# Mutational analysis of a nanobody against a minor tail protein

The site on this minor tail protein posed a problem of mixed chemistry: small hydrophobic side chains lay among charged and hydroxyl-bearing residues, mostly on helices and loops. Covering such a surface strips water from polar groups, a cost that a binder must repay through packing and hydrogen bonds. All structures and binding effects described here were computed, and none was measured.

Target sequence: MSELAASLERIVTALEAAGVSATTDARNLNPPCAWVTVADVTTPTLCGGYQVRAAVCLIAGDFGSGQSLGALGELLDKAAEVVTFDEPVKPMTVTPPGVGVALPALVITTTT

Starting nanobody (VHH) sequence: EVQLVESGGGLVQAGGSLRLSCVASGITISGRVMAWYRQPPGNERDWVATIGKRAAFYADSVKGRFTVSRDNAKNTLYLQMNSLEPEDTATYYCWDQKENIWGQGTLVTVSS

Predicted starting complex, target first:
Amino acid sequence: MSELAASLERIVTALEAAGVSATTDARNLNPPCAWVTVADVTTPTLCGGYQVRAAVCLIAGDFGSGQSLGALGELLDKAAEVVTFDEPVKPMTVTPPGVGVALPALVITTTT
Amino acid sequence: EVQLVESGGGLVQAGGSLRLSCVASGITISGRVMAWYRQPPGNERDWVATIGKRAAFYADSVKGRFTVSRDNAKNTLYLQMNSLEPEDTATYYCWDQKENIWGQGTLVTVSS
């Protein structure tokens, strides 16, 4: 397994330990869950190697307007235990291929 | 510069106990997401335990036998290992999520 892939899988492991279903594969999303992917990659000039920042996309199911915020809050509380927030958490919507509808989400950026 | 240094490994009889230490320098471990991993001979590195901000999480294979903790005054992460089994034989590594840094590892050998 490449170091890039291994670094994302360590975030998945942490999230699952805290009770958040997580995956790096966007085709395997079963909300409520976390989708873990690359936010950016930075190359240090003098030392070589890569510094990876991960995006942890917390995705609620489609439960109606009032319940989506509660589901996102629960996911966020669990994720906050095991994922360091590098930036303010940002809202977004996602349309997973297997689900076919737009779902509410929160994006955490974390260094790994 | 950030360093993690593990110690406390050794040879122990099945059923015995060991406490591993991971002394950190260059970071303050309080409130950080940190973990123990282990690499059995000839195998991949496996997750053992994570200490989050306020709670600890464990792999199913070690639940009830291993305890992760930290001493903020000594800037040290611990892994208390009880009821050791030959399957616990591995090199144990301390890991810090934010810096993505590993220690050099400490070898634990559990004999029958």
């Amino acid at each position: 397994m490449s170091e890039l892939a291994a670094s994302l899988e360590r975030i998945v492991t942490a999230l699952e330990a805290a009770g958040v279903s997580a995956t790096t594969d966007a085709r395997n999303l079963n909300p409520p869950c976390a989708w873990v992917t690359v936010a950016d990659v930075t190359t240090p000039t003098l030392c070589g190697g890569y510094q990876v920042r991960a995006a942890v996309c917390l995705i609620a199911g489609d439960f109606g307007s009032g319940q989506s915020l509660g589901a996102l809050g629960e996911l966020l509380d669990k994720a906050a235990e095991v994922v360091t927030f590098d930036e303010p958490v940002k809202p977004m919507t996602v349309t997973p291929p297997g689900v076919g509808v737009a779902l509410p989400a929160l994006v955490i950026t974390t260094t790994t | 510069e950030v360093q993690l240094v593990e110690s406390g490994g050794g040879l122990v009889q099945a059923g015995g106990s060991l406490r591993l230490s991971c002394v950190a320098s260059g970071i303050t471990i309080s409130g950080r997401v940190m973990a123990w991993y282990r690499q059995p001979p000839g195998n991949e590195r496996d997750w053992v335990a994570t200490i989050g901000k306020r709670a600890a999480f464990y792999a199913d294979s070690v639940k009830g036998r291993f305890t992760v903790s930290r001493d903020n005054a000594k800037n040290t992460l611990y892994l208390q290992m009880n009821s050791l089994e030959p399957e616990d034989t591995a090199t144990y590594y301390c890991w810090d999520q934010k810096e993505n840094i590993w220690g050099q590892g400490t070898l634990v050998t559990v004999s029958s």

Residues were numbered sequentially along each chain, without an antibody numbering scheme. Each candidate was made by mutating the template, the best nanobody up to that point.

(1) Q97Y with N100S, both in CDR3, gave a predicted loss. In the template, Gln97 hydrogen-bonded to the backbone of target Val82 and Thr84, while Asn100 hydrogen-bonded to target Arg10 and rested against Thr112. The candidate could not be placed reliably. A bulky ring and a shorter serine may each have disrupted these bonds, but their effects were not separated.

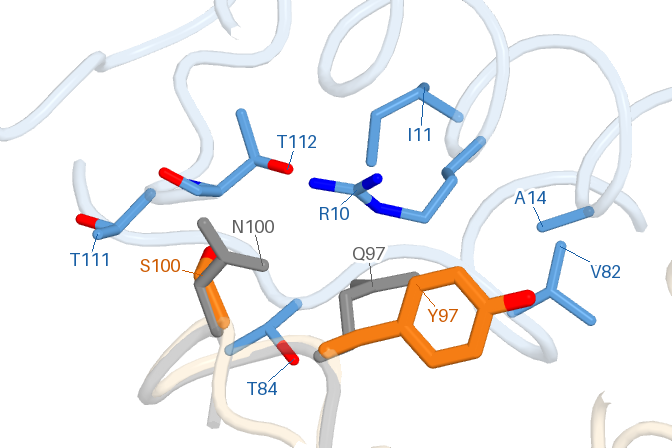
Q97Y and N100S overlaid on the template pose near target Arg10, Val82, Thr84 and Thr112, with old side chains gray, new ones orange and target residues blue. These views use one predicted model apiece and draw its polar contacts as dashes; the discussion ignores those that don't recur across predictions.

(2) K53Q in CDR2 with Q97E produced a large predicted loss. Binder Lys53 had held target Glu81 through backbone hydrogen bonds, and Gln97 had bonded to the target backbone. No dependable pose emerged. Together the mutations made the nanobody more negative, which may have been unfavorable beside an acidic patch.

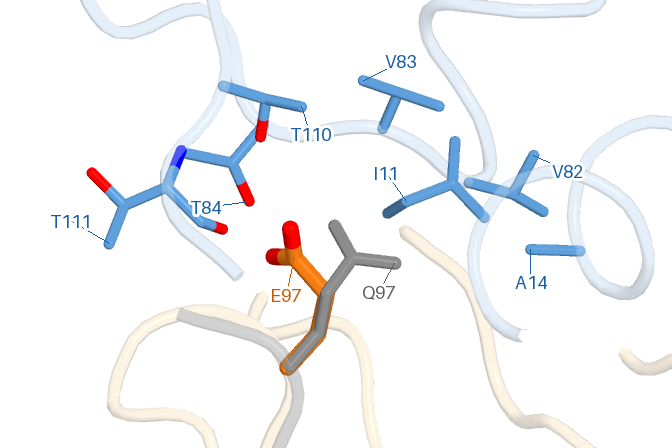
Q97E overlaid on the template pose near target Val82, Val83 and Thr84.

(3) F57Y in CDR2 brought a predicted gain and became the template. Like phenylalanine, Tyr57 lay against target Ala17, Ala18 and Val82, but it also hydrogen-bonded to Glu81. Nearby, binder Arg54 gained packing against that glutamate, while Lys53 lost one bond to it. Tyrosine appeared to suit a hydrophobic patch with a carboxylate at its edge.

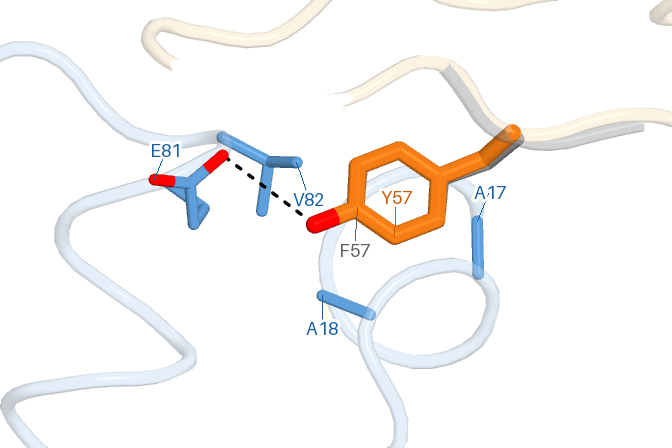
F57Y beside target Ala17, Ala18, Glu81 and Val82.

(4) A large predicted loss followed V33I in CDR1 with G52R in CDR2. Binder Val33 had packed against target Val82, whereas Gly52 only grazed target Glu81. The new contacts were uncertain. Arginine might have lacked room where glycine had been, although this pair alone could not establish that.

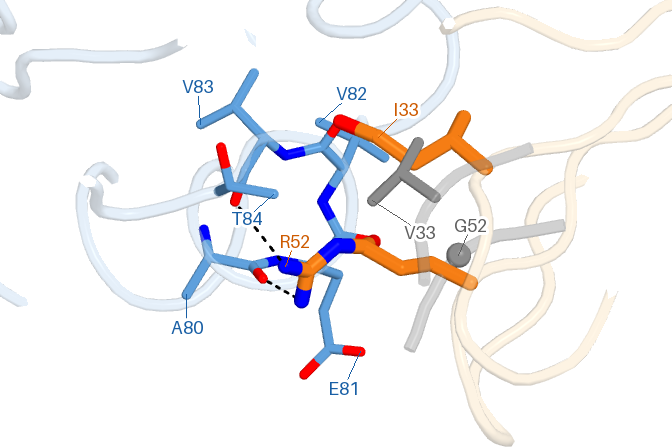
V33I and G52R beside target residues Ala80 to Thr84.

(5) Combining Y57F with N100G caused a large predicted loss. The mutations removed the tyrosine hydroxyl available to target Glu81 and the asparagine side chain that had met target Arg10 and Thr112. Weakening two separate polar attachments was a plausible cause, but there was no trustworthy pose to confirm it.

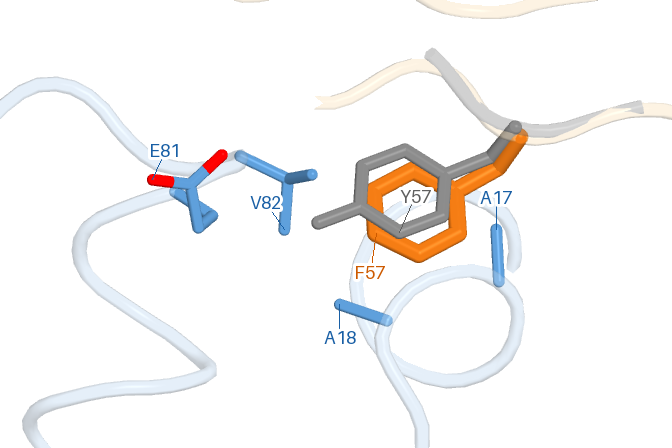
Y57F overlaid on the template pose near target Ala17, Ala18, Glu81 and Val82.

(6) T50A in CDR2 with K98R in CDR3 also led to a large predicted loss. Binder Thr50 had scarcely reached target Val82, while Lys98 lay against target Thr84 and formed a salt bridge with Asp86. The candidate's placement was unresolved. Since arginine kept the positive charge, the earlier contacts offered no clear explanation.

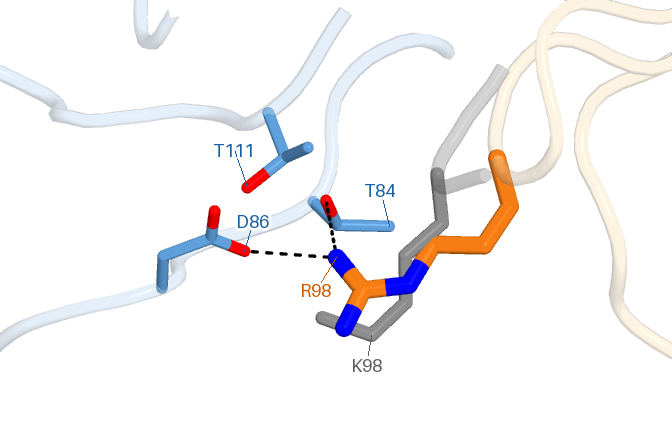
K98R beside target Thr84, Asp86 and Thr111.

(7) V33I with the CDR2 mutation R54K yielded a predicted gain, and both were carried forward. Where valine had met only target Val82, Ile33 reached Glu81, Val82 and Val83. Binder Lys54 kept the packing and backbone hydrogen bond to target Glu81 but lacked arginine's salt bridge, and Lys53 gained packing there. Fuller hydrophobic contact may have helped, though neither mutation was isolated. The tolerance of isoleucine here pointed to G52R as the likelier problem in candidate 4.

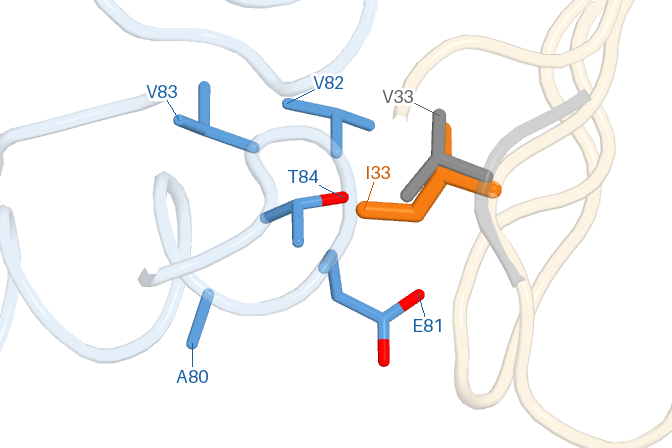
V33I beside target Glu81, Val82 and Val83.

(8) K53N alone resulted in a large predicted loss. Asn53 preserved the main-chain hydrogen bond with target Glu81 and added a bond to the backbone of Ala80, but gave up lysine's packing against Glu81. The extra bond apparently could not replace a long, positive side chain near that acidic residue.

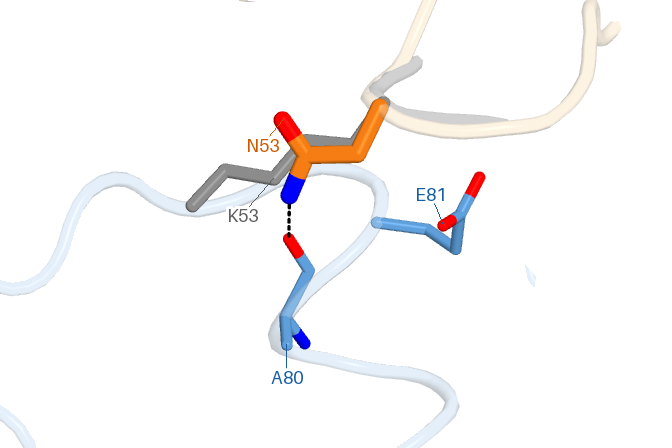
K53N beside target Ala80 and Glu81.

(9) For K54R with K98F, the outcome was a predicted loss. Arg54 made the same contacts with target Glu81 as lysine had. Binder Lys98 by now only brushed target Thr84 and Thr111, and phenylalanine made similarly faint contact with these and Asp86. The contacts did not account for the loss.

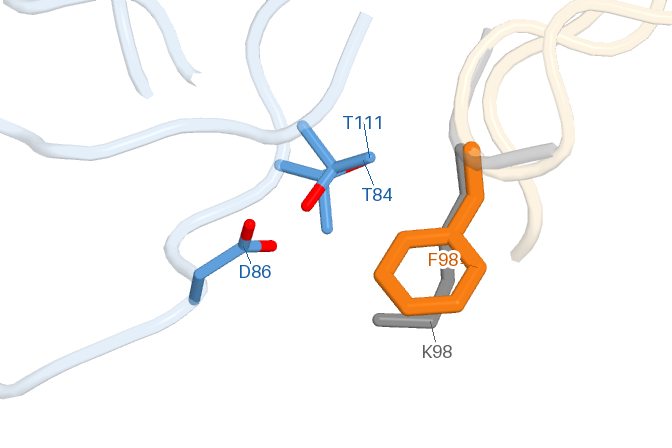
K98F beside target Thr84, Asp86 and Thr111.

(10) Y57F by itself gave a predicted loss. The ring still covered target Ala17, Ala18, Glu81 and Val82, but its hydrogen bond to Glu81 disappeared, and binder Lys53 exchanged packing for a backbone bond to that residue. This mirrored candidate 3 and supported a role for the hydroxyl.

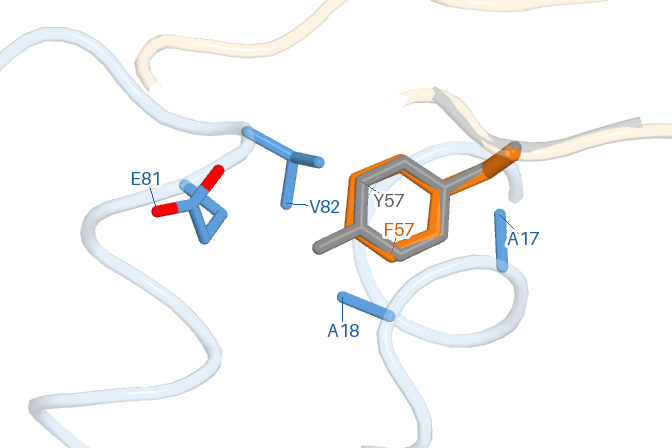
Y57F beside target Ala17, Ala18, Glu81 and Val82.

(11) Q97E with K98A produced a predicted gain, and this candidate became the template. Glu97 kept glutamine's hydrogen bonds to the backbone and side chain of target Thr84 and added packing there, while losing the bond to Val82. Ala98 made no lasting contact, where lysine had made little. A carboxylate can accept bonds from both the amide and hydroxyl of threonine, which may have suited this loop. Credit could not be divided, however, and Q97E had accompanied a large loss in the different setting of candidate 2.

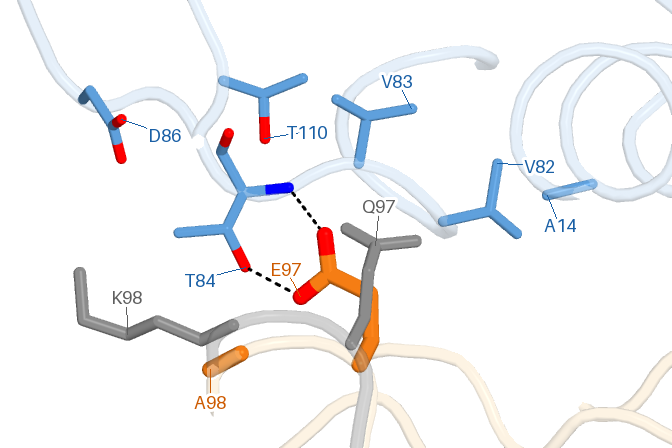
Q97E and K98A beside target Val82, Thr84 and Asp86.

(12) Pairing K54R with Y57F incurred a large predicted loss. Arg54 added a salt bridge to target Glu81, but Phe57 lost tyrosine's hydrogen bond to it. Binder Lys53 traded its bond with the Glu81 main chain for another to the same residue, and Glu97 gained one to target Thr110. The new interactions seemingly failed to compensate for the altered bonding around Glu81.

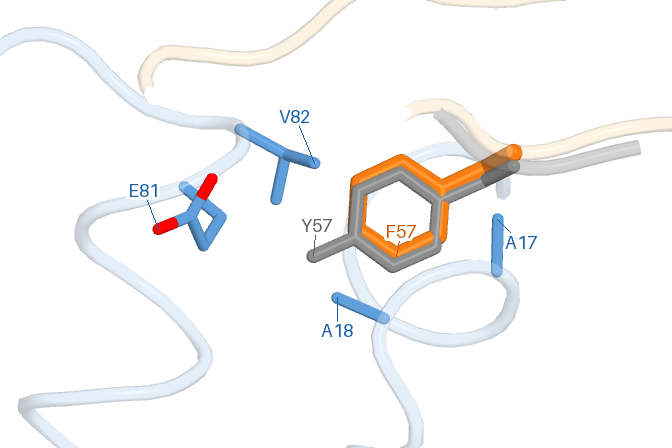
Y57F near target Ala17, Ala18, Glu81 and Val82.

(13) K53E showed a large predicted loss. Lys53 had shared a main-chain hydrogen bond with target Glu81, and the candidate had no reliable pose. Glutamate could in principle make the same bond, so charge repulsion was a likelier cause, consistent with the losses whenever this lysine was replaced by a neutral residue.

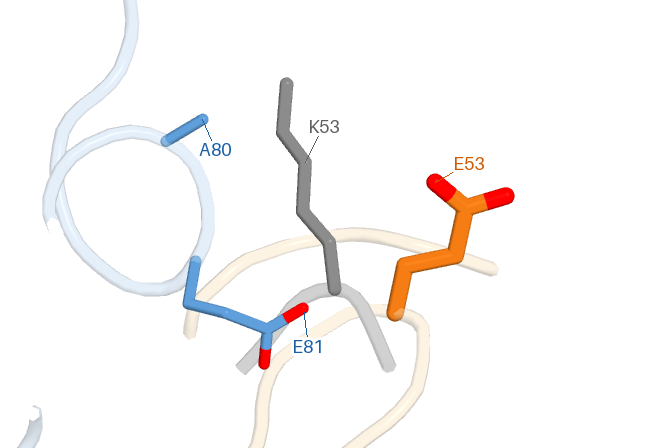
K53E overlaid on the template pose near target Ala80 and Glu81.

(14) G52L with E97L returned a large predicted loss. Binder Gly52 had lightly touched target Glu81, and Glu97 had bonded to target Thr84; the new arrangement remained uncertain. Leucine at 97 could form no side-chain hydrogen bonds, and at 52 it may have crowded CDR2. Either could have been responsible.

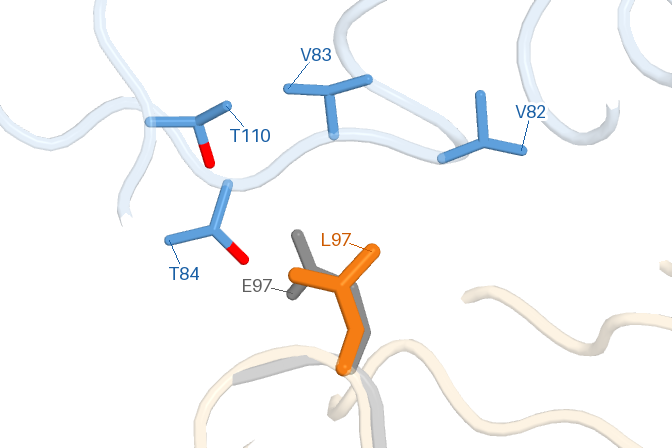
E97L overlaid on the template pose near target Val82, Thr84 and Thr110.

(15) With Y57H came a large predicted loss. His57 retained packing and a hydrogen bond with target Glu81 but no longer covered Ala17, Ala18 or Val82. The pose shifted: binder Tyr37 moved from target Arg10 to Thr13, Trp47 reached target Glu16, and Ile33 lost target Glu81 and Val83. A hydrogen bond thus seemed insufficient without the larger, more hydrophobic ring.

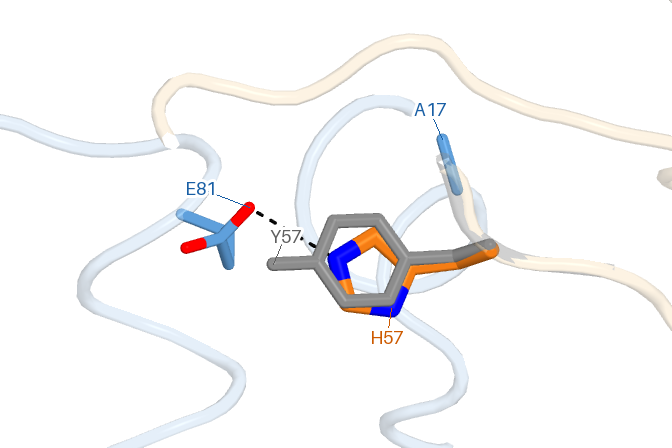
Y57H near target Ala17 and Glu81, with the template overlaid on the new pose.

(16) Y57R likewise gave a large predicted loss. It removed the ring that had covered target Ala17, Ala18 and Val82, and no credible pose was obtained. Although arginine could complement target Glu81 in charge, it was probably a poor match for the adjoining nonpolar patch.

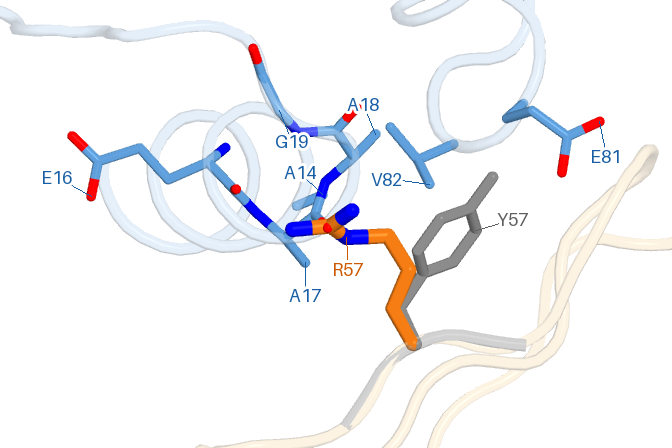
Y57R overlaid on the template pose near target Ala17, Ala18, Glu81 and Val82.

The best design was candidate 11, carrying V33I, R54K, F57Y, Q97E and K98A. It showed a large predicted gain over the starting nanobody, and its interface was modelled with confidence.

Final sequence: EVQLVESGGGLVQAGGSLRLSCVASGITISGRIMAWYRQPPGNERDWVATIGKKAAYYADSVKGRFTVSRDNAKNTLYLQMNSLEPEDTATYYCWDEAENIWGQGTLVTVSS

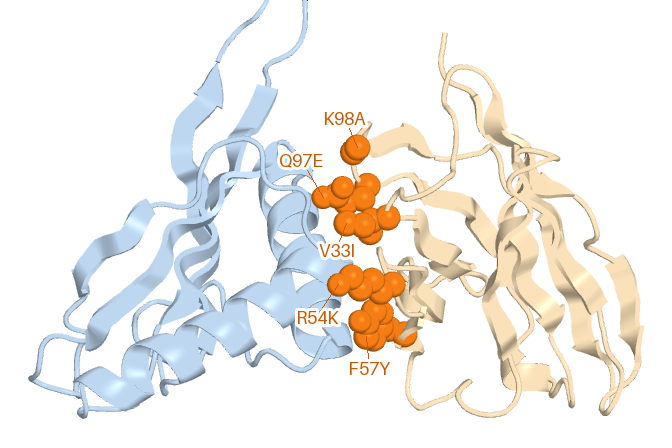
The final complex, with the target pale blue, the nanobody pale orange and side chains differing from the start as orange spheres.

Overall, the predictions favored a binder that surrounded target Glu81 with backbone hydrogen bonds from positions 53 to 55 and covered the neighboring hydrophobic patch. The clearest preferences were a long, positive lysine at 53 and tyrosine at 57, which offered both ring and hydroxyl. Paired mutations gave less direct support to hydrophobic Ile33 against target Val82 and Val83, lysine at 54, hydrogen-bonding Glu97 at target Thr84, and a small residue at 98. Binder Tyr37, Trp95 and Trp102 packed around target Arg10, and Trp47 covered target Thr13 and Ala17, though none was varied. Binder Asn100 bonded to target Glu3 and Arg10.

The predictions disfavored neutralizing or reversing the charge at binder position 53 and placing phenylalanine, histidine or arginine at 57. More tentatively, because they were tested only in pairs, they disfavored bulk at 52, tyrosine or leucine at 97, arginine or phenylalanine at 98, and shorter side chains at 50 and 100.